# Antibody recognition of a DivIVA domain surface

This site on a DivIVA domain-containing protein from Nocardioides faecalis poses a problem of mixed chemistry. Its helices and loops place methionines and leucines close to acids and arginines, so an antibody Fv must cover nonpolar surface while accommodating charges of both signs. The structures and binding outcomes described here all come from computation, with no experimental measurement behind them.

Target: MPMSHAVSEMIQSARFTPVRFRHGYDMGEVDDLLDRVSREAAQGGAVRPLIEGRRFTQVRFREGYEMAEVDDLLARVVELADS

Starting Fv: VH: QVQLVQSGAEVKKPGSSVKVSCKASGGILSYLQISWVRQAPGQGLEWMGWILPLFGKTNYAQKFQGRVIITADESSNTAYMELNSLKSEDTAVYYCAKPANIYGVSPSGRAVAGLGIWGQGTMVTVSS VL: DIVLTQTPLSLPVSLGDQASISCRSSQSLLHSNGKTYLHWYLQKPGQSPKLLIYKVSNRLSGVPDRFSGSGSGTDFTLKISRVEAEDLGVYFCSQEGYGPRSTFGAGTKLELK

Predicted structure:
């Protein structure tokens, strides 16, 4: 499996636990980043620059994504893409 | 393209267990979400659960909680669905499936695009 | 769990007819991220289900443009503008969003009169 395909499969399979009444990442921002990363990977581009230093708006009074799960996915994406 | 190939048909007695395999080819199972869906003869589709092997995460339909165990074996690139305490109403075709990969064509691009790749199905018959 | 109610359960047609299949959800499928994870599948006799439409209205690659999906909130529709023989079978809607659990509608059998 090409590395670009593997990154895309990992992102396409991802599911995050929704959280409320504690901080989570803004769902739209996470989804938008993952779409950009998936597209960049499919085109053979570098994904680390898209992910490094990225900060998401944290939300509490509406559903967000569990932050640890998002962080873990992004770390694994960078690790796979750099290998 | 990922392909999912399932184990062969099984005939089981009530009270026993069945373990259906789903081998992935053209992809690395650990990076995939694998869902299990069954279909009783002449009936509709019934979602059973899914596994995310990379994160060690499973989720089961309430109806099957306590009876179903979904696992993955990275070394054989194979997912498994085990259903315990079988009853005659568990007679069905059991499918494994994975989300469609839709990179570059969807505003989202996320894997929650529906189940795009399905195994061929495994008939499990439970009869006395 | 979210219940999806499909109507009709059986839809007899002649080739060339328009067909319209409804899927109604017991609660809104609009997620807080602004997306709706409502999908449509076709299962032909003796085959595994095949994904046709994802996220309400997006055709999977290779699906003919005579298939279109629409809807929002709780009400969704699959339309086939001109039914062909290869379109016969059972159609299922599903919701497979961010939540932990997915569900399917009971199915709509598209069959010849």
């Amino acid at each position: 499996m090409p590395m670009s395909h593997a990154v895309s499969e990992m992102i396409q399979s991802a599911r995050f636990t929704p959280v409320r009444f504690r901080h989570g990442y803004d769902m739209g921002e996470v989804d938008d980043l993952l779409d950009r990363v998936s597209r960049e990977a499919a085109q053979g581009g570098a994904v680390r620059p898209l992910i490094e230093g990225r900060r998401f708006t944290q939300v509490r009074f509406r559903e967000g994504y569990e932050m640890a799960e998002v962080d873990d996915l992004l770390a694994r994406v960078v690790e796979l893409a750099d290998s | 393209q990922v392909q999912l190939v399932q184990s062969g048909a099984e005939v089981k007695k009530p009270g026993s267990s069945v373990k259906v395999s789903c081998k992935a080819s053209g992809g690395i199972l650990s990076y995939l979400q694998i869902s299990w869906v069954r279909q009783a003869p002449g009936q509709g589709l019934e979602w059973m659960g899914w596994i995310l092997p990379l994160f060690g995460k499973t989720n089961y339909a309430q109806k099957f909680q306590g009876r179903v165990i979904i696992t993955a074996d990275e070394s054989s690139n194979t997912a498994y669905m085990e259903l315990n305490s079988l009853k005659s109403e568990d007679t069905a075709v059991y499918y494994c499936a994975k989300p469609a990969n839709i990179y570059g064509v969807s505003p989202s691009g996320r894997a929650v695009a529906g189940l795009g790749i399905w195994g061929q199905g495994t008939m499990v018959t439970v009869s006395s | 769990d979210i219940v999806l109610t499909q109507t009709p359960l059986s839809l007899p047609v002649s080739l060339g007819d328009q067909a319209s299949i409804s899927c109604r959800s017991s609660q809104s499928l609009l997620h807080s991220n602004g997306k709706t994870y409502l999908h449509w599948y076709l299962q032909k006799p003796g085959q595994s289900p095949k994904l046709l439409i994802y996220k309400v209205s997006n055709r999977l690659s290779g699906v003919p443009d005579r298939f279109s999906g629409s809807g929002s909130g709780t009400d969704f529709t699959l339309k086939i503008s001109r039914v062909e023989a290869e379109d016969l079978g059972v159609y299922f809607c599903s919701q497979e969003g961010y939540g932990p659990r997915s569900t399917f509608g009971a199915g709509t059998k598209l069959e010849l009169k």

Residues of the heavy chain (HC) and light chain (LC) are numbered sequentially along each.

## The HC loops along the target's helices

Mutating HC tyrosine 31 to serine sharply lowers predicted binding relative to the starting design. The tyrosine lies against target Ala6, Met10 and Leu80, whereas the serine variant yields no reliable complex. Serine is probably too small to cover this nonpolar patch, and tyrosine stays.

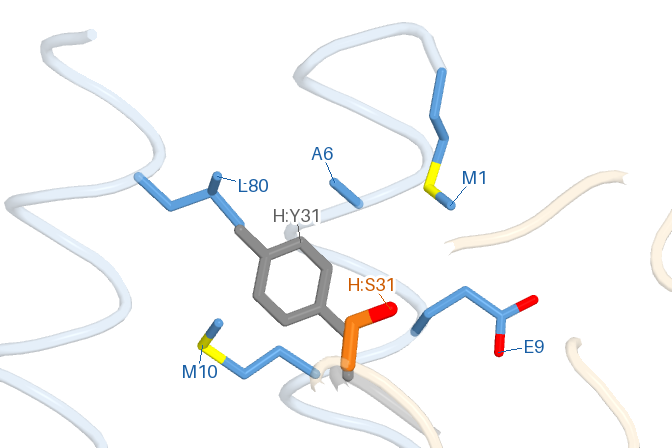
HC tyrosine 31 to serine near target Ala6, Met10 and Leu80, with the old side chain gray, the new one orange and target residues blue. Each close-up shows one of several predicted models, with close polar atoms joined by dashes; the text follows the consensus of the predictions, so the two can differ.

The HC glycine 109 to serine variant is predicted to be affinity-neutral. This CDR-H3 position goes from grazing target Asp35 to forming a backbone hydrogen bond with it, and HC Arg110 gains contacts with target Phe16 and Tyr65. The additions bring no evident advantage, so glycine is kept.

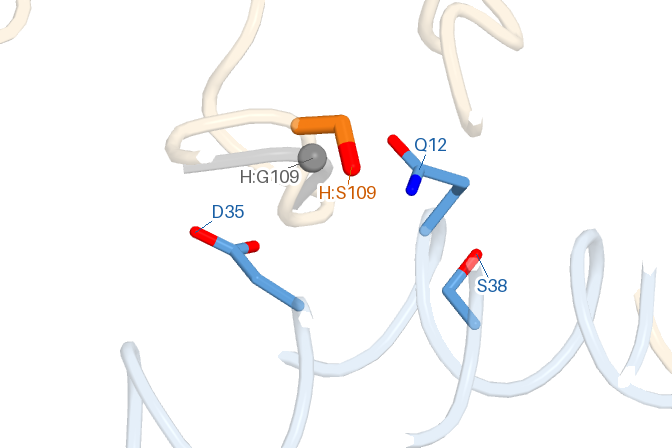
HC glycine 109 to serine, with target Gln12, Asp35 and Ser38.

Following HC glutamine 33 to asparagine together with HC asparagine 101 to leucine, modelled binding is enhanced. Position 33 keeps its contact and backbone hydrogen bond with target Ser13. Position 101 trades hydrogen bonds to target Ser8 and Glu9 for packing across His5, Ser8, Glu9 and Gln12. Leucine may suit the carbon-rich parts of these polar side chains, but neither mutation is tested alone. Both enter the running best.

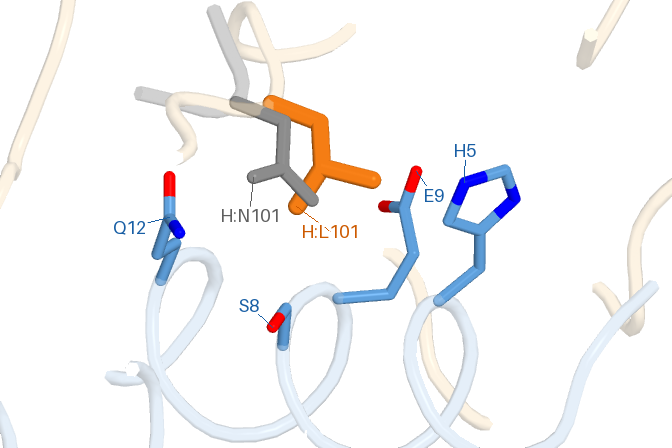
HC asparagine 101 to leucine, with target His5, Ser8, Glu9 and Gln12.

With HC tyrosine 31 to lysine, expected binding worsens greatly, and the mutation is discarded. No dependable pose replaces the one in which tyrosine covers target Ala6, Met10 and Leu80. Lysine has length, but its charged tip is presumably a poor match for these residues.

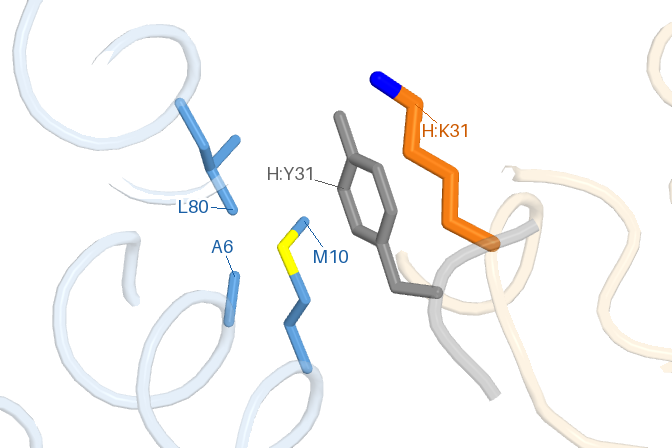
HC tyrosine 31 to lysine, with target Ala6, Met10 and Leu80.

For HC tyrosine 31 to methionine, predicted binding deteriorates versus the running best. Methionine preserves the backbone hydrogen bond to target Ser13 and still reaches Leu80, but loses Ala6 and Met10. Its milder penalty suggests that nonpolar character helps, while spanning the patch takes a broad ring. Tyrosine remains.

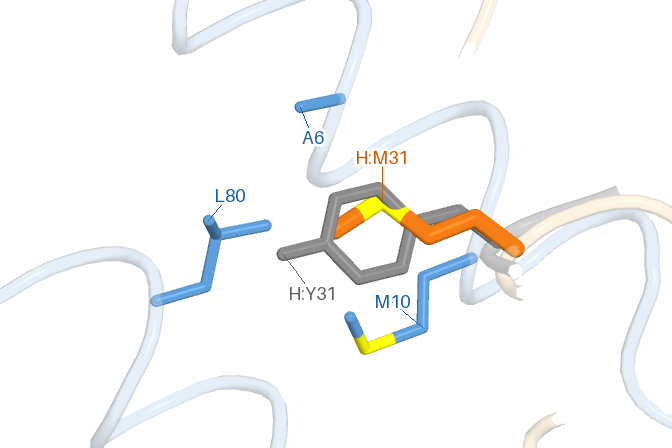
HC tyrosine 31 to methionine, with target Ala6, Met10 and Leu80.

Combining HC asparagine 33 to threonine with HC leucine 54 to glutamate is strongly affinity-reducing in the model. The original residues engage target Ser13 and the Met10–Arg76 pair, respectively, and the variant cannot be placed with confidence. A carboxylate beside Met10 could be costly despite the nearby arginine, although threonine may also be responsible. Neither is retained.

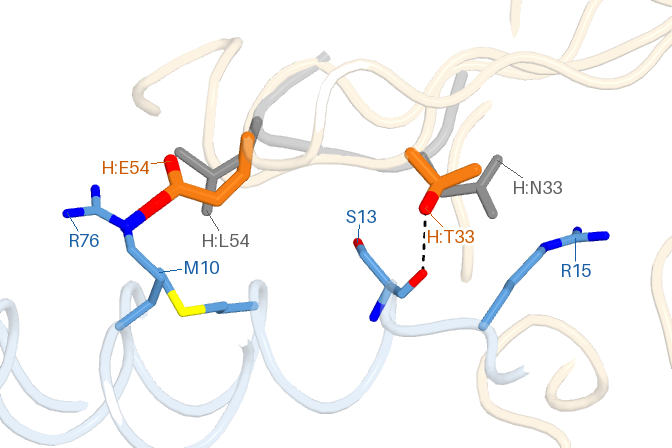
HC asparagine 33 to threonine and leucine 54 to glutamate, with target Met10, Ser13, Arg15 and Arg76.

## Around target Ser13 and Arg15

After LC glutamate 96 to methionine, computed binding is reduced. A salt bridge from CDR-L3 to target Arg15 gives way to simple packing. Contacts also shift elsewhere: LC Lys35 gains a salt bridge to target Asp35, while HC Tyr31 loses its bond to Ser13. Arg15 appears to prefer a countercharge, and glutamate stays.

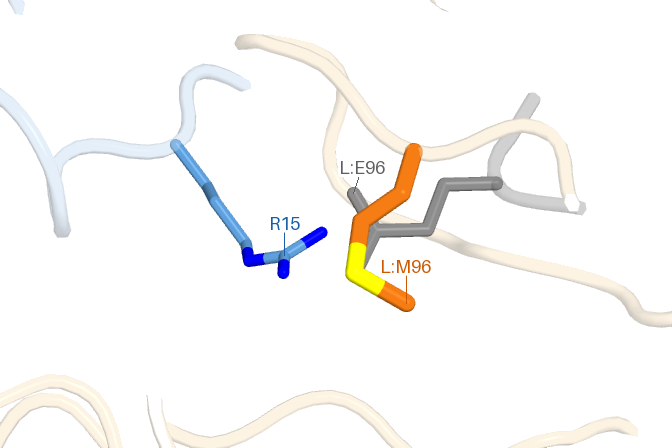
LC glutamate 96 to methionine, with target Arg15.

Under HC leucine 52 to valine, predicted binding holds. Leucine rests against target Ser13 from CDR-H2, and the shorter valine only brushes it, while CDR-H3 rearranges its contacts with target Gln12. Leucine's contribution seems modest, and the running best is unchanged.

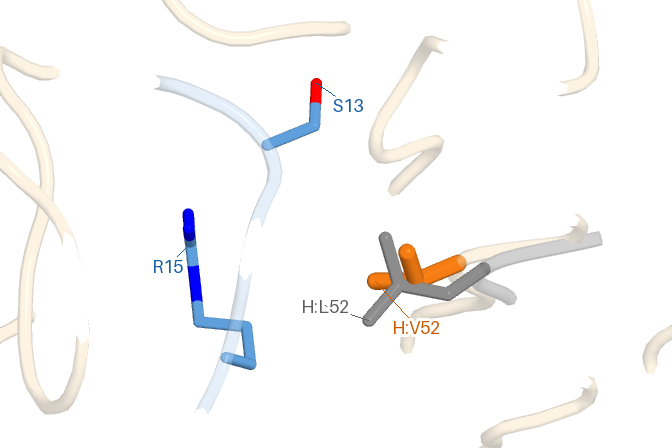
HC leucine 52 to valine, with target Ser13 and Arg15.

For HC leucine 52 to serine, modelled binding holds steady versus the running best. Serine likewise scarcely reaches target Ser13, and LC Tyr98 loses a hydrogen bond to target Glu63. A small polar residue is evidently tolerated here, but is not adopted.

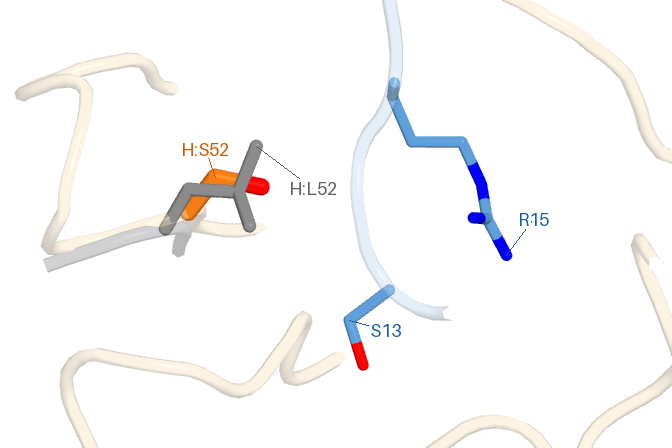
HC leucine 52 to serine, with target Ser13 and Arg15.

## CDR-H3 and CDR-H2 at the interface

The HC glycine 104 to glutamate mutation is predicted to enhance affinity, and is carried forward. Glycine skims target Arg39, and glutamate makes no persistent target contact, although neighboring HC Val105 now lies against that arginine. A changed loop shape or longer-range attraction is conceivable, but the contacts do not settle the cause.

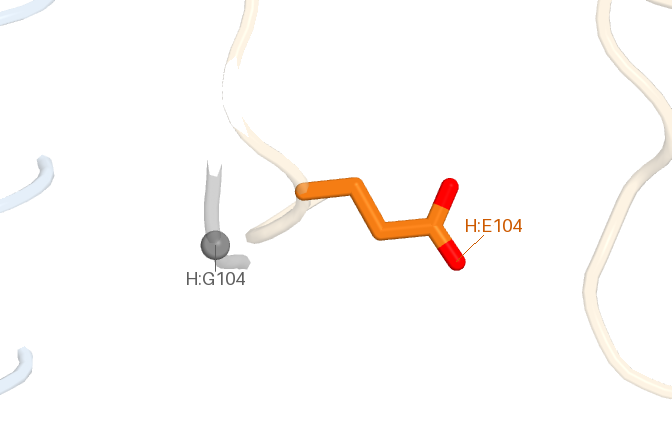
HC glycine 104 to glutamate, with no target residue close enough to be drawn.

Following HC leucine 52 to tyrosine, expected binding is enhanced. Leucine contacts target Ser13 and Arg15, whereas tyrosine lies over Ser13 and Ala14 and hydrogen-bonds to the Met10 backbone. HC Lys57 also gains a bond to the target Arg15 backbone. A long ring bearing a hydroxyl plausibly reaches a partner unavailable to leucine, valine or serine. Tyrosine joins the running best.

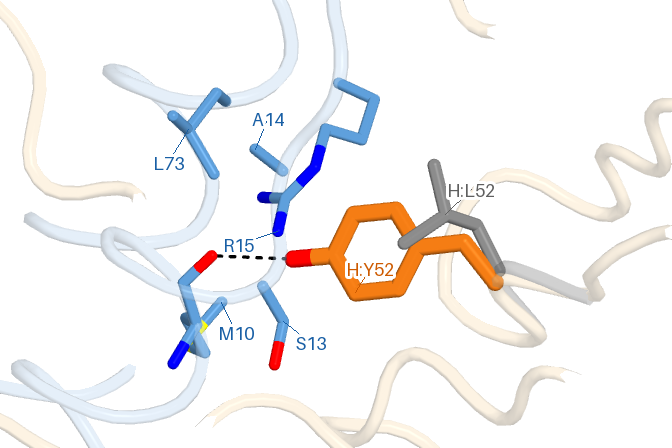
HC leucine 52 to tyrosine, with target Met10, Ser13, Ala14 and Arg15.

When HC valine 105 to aspartate accompanies HC arginine 110 to tyrosine, computed binding worsens severely. Aspartate gives up valine's contact with target Arg39. Arginine lies against target Asp31 and bonds to the Ala14 backbone, though close to the like-charged Arg15. Tyrosine instead bonds to the Phe16 backbone and touches a wider surface, including Leu34 and Tyr65, while HC Tyr103 loses target His5. Removing a positive charge near Asp31 may hurt, but the two mutations cannot be separated, and both are dropped.

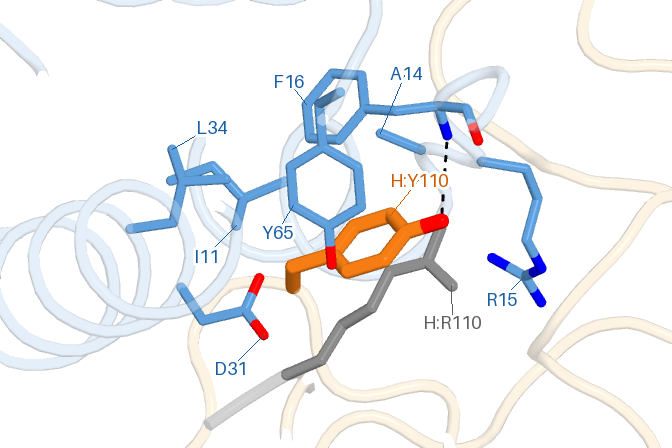
HC arginine 110 to tyrosine, with target Ala14, Arg15, Phe16, Asp31, Leu34 and Tyr65.

## CDR-L3 and CDR-H2 beside the target's loops

With LC proline 100 to glycine, predicted binding improves over the running best, and glycine is kept. Proline has no lasting target contact, and glycine only grazes Arg15. However, LC Glu96 now packs against target Arg15, LC Tyr98 reaches Pro18, and LC Ser32 bonds to the Glu63 backbone. Releasing proline's constraint may let these neighbors settle more closely.

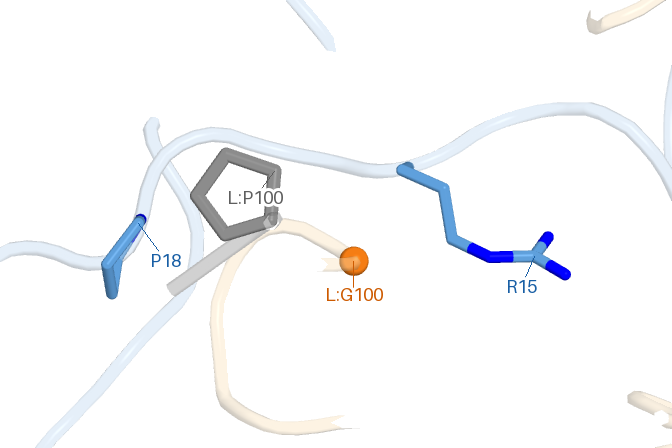
LC proline 100 to glycine, with target Arg15 and Pro18.

The LC tyrosine 98 to leucine variant is affinity-neutral in the model. Leucine retains target Pro18 and Met27 but loses Glu63, as hydrogen bonds shift elsewhere. Nonpolar bulk seems sufficient here, although without a gain tyrosine stays.

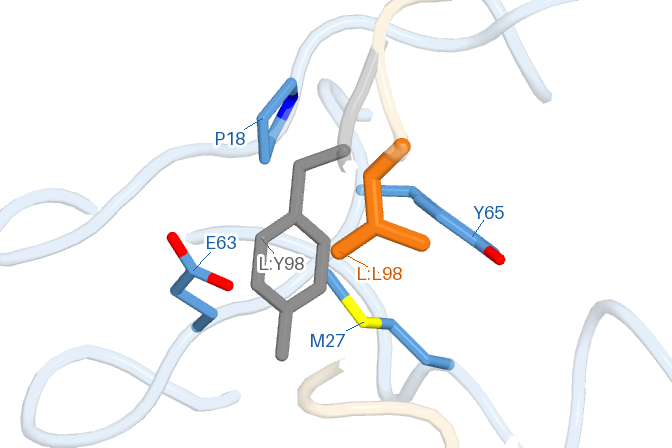
LC tyrosine 98 to leucine, with target Pro18, Met27, Glu63 and Tyr65.

After HC tyrosine 52 to aspartate, predicted binding is greatly reduced, and the mutation is rejected. The arrangement with tyrosine against target Met10, Ser13 and Ala14 has no credible replacement. Since valine and serine are tolerated in an earlier background, small size is an unlikely sole cause. A carboxylate facing backbone carbonyls is the more plausible difficulty.

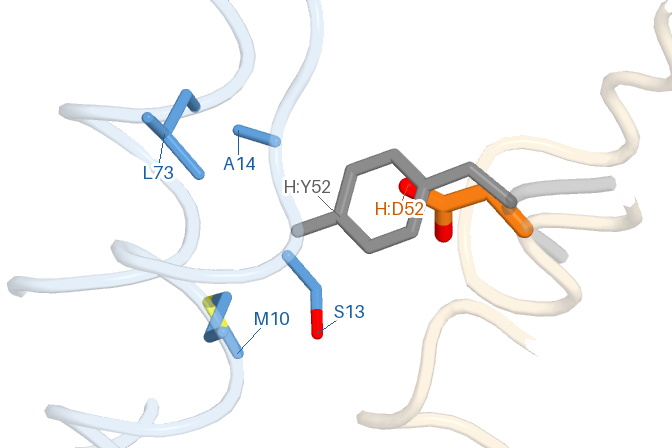
HC tyrosine 52 to aspartate, with target Met10, Ser13, Ala14 and Leu73.

## The interface as a whole

The best design carries HC Asn33, Tyr52, Leu101 and Glu104 with LC Gly100. It is predicted to bind far better than the starting Fv, through a confidently modelled interface.

Final Fv: VH: QVQLVQSGAEVKKPGSSVKVSCKASGGILSYLNISWVRQAPGQGLEWMGWIYPLFGKTNYAQKFQGRVIITADESSNTAYMELNSLKSEDTAVYYCAKPALIYEVSPSGRAVAGLGIWGQGTMVTVSS VL: DIVLTQTPLSLPVSLGDQASISCRSSQSLLHSNGKTYLHWYLQKPGQSPKLLIYKVSNRLSGVPDRFSGSGSGTDFTLKISRVEAEDLGVYFCSQEGYGGRSTFGAGTKLELK

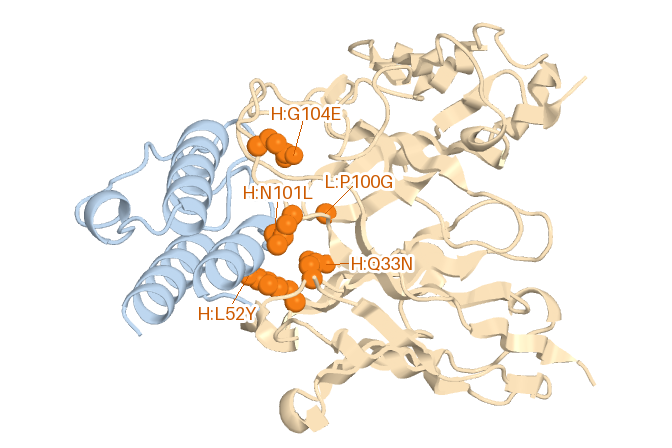
The final complex, with the target pale blue, the binder pale orange and side chains that differ from the start as orange spheres.

The predictions favor tyrosines at HC 31, covering target Ala6, Met10 and Leu80, and at HC 52, bonding to the Met10 backbone. They favor an acid at LC 96 opposite target Arg15, and accept tyrosine or leucine at LC 98 against Pro18 and Met27. HC Asn33 and Leu101 are supported as a pair, while HC Glu104 and LC Gly100 appear to help indirectly.

Other contacts persist without being tested individually. HC Leu54 and Phe55 lie against target Met10 and Leu73, respectively, and HC Lys57, Lys98 and Arg110 pair with target Glu69, Glu9 and Asp31.

The predictions disfavor serine, lysine or methionine at HC 31, aspartate at HC 52, and methionine in place of the acid at LC 96. They also disfavor HC Thr33 with Glu54, and HC Asp105 with Tyr110, a combination that shows how a residue can touch more of the target while the design as a whole fares worse.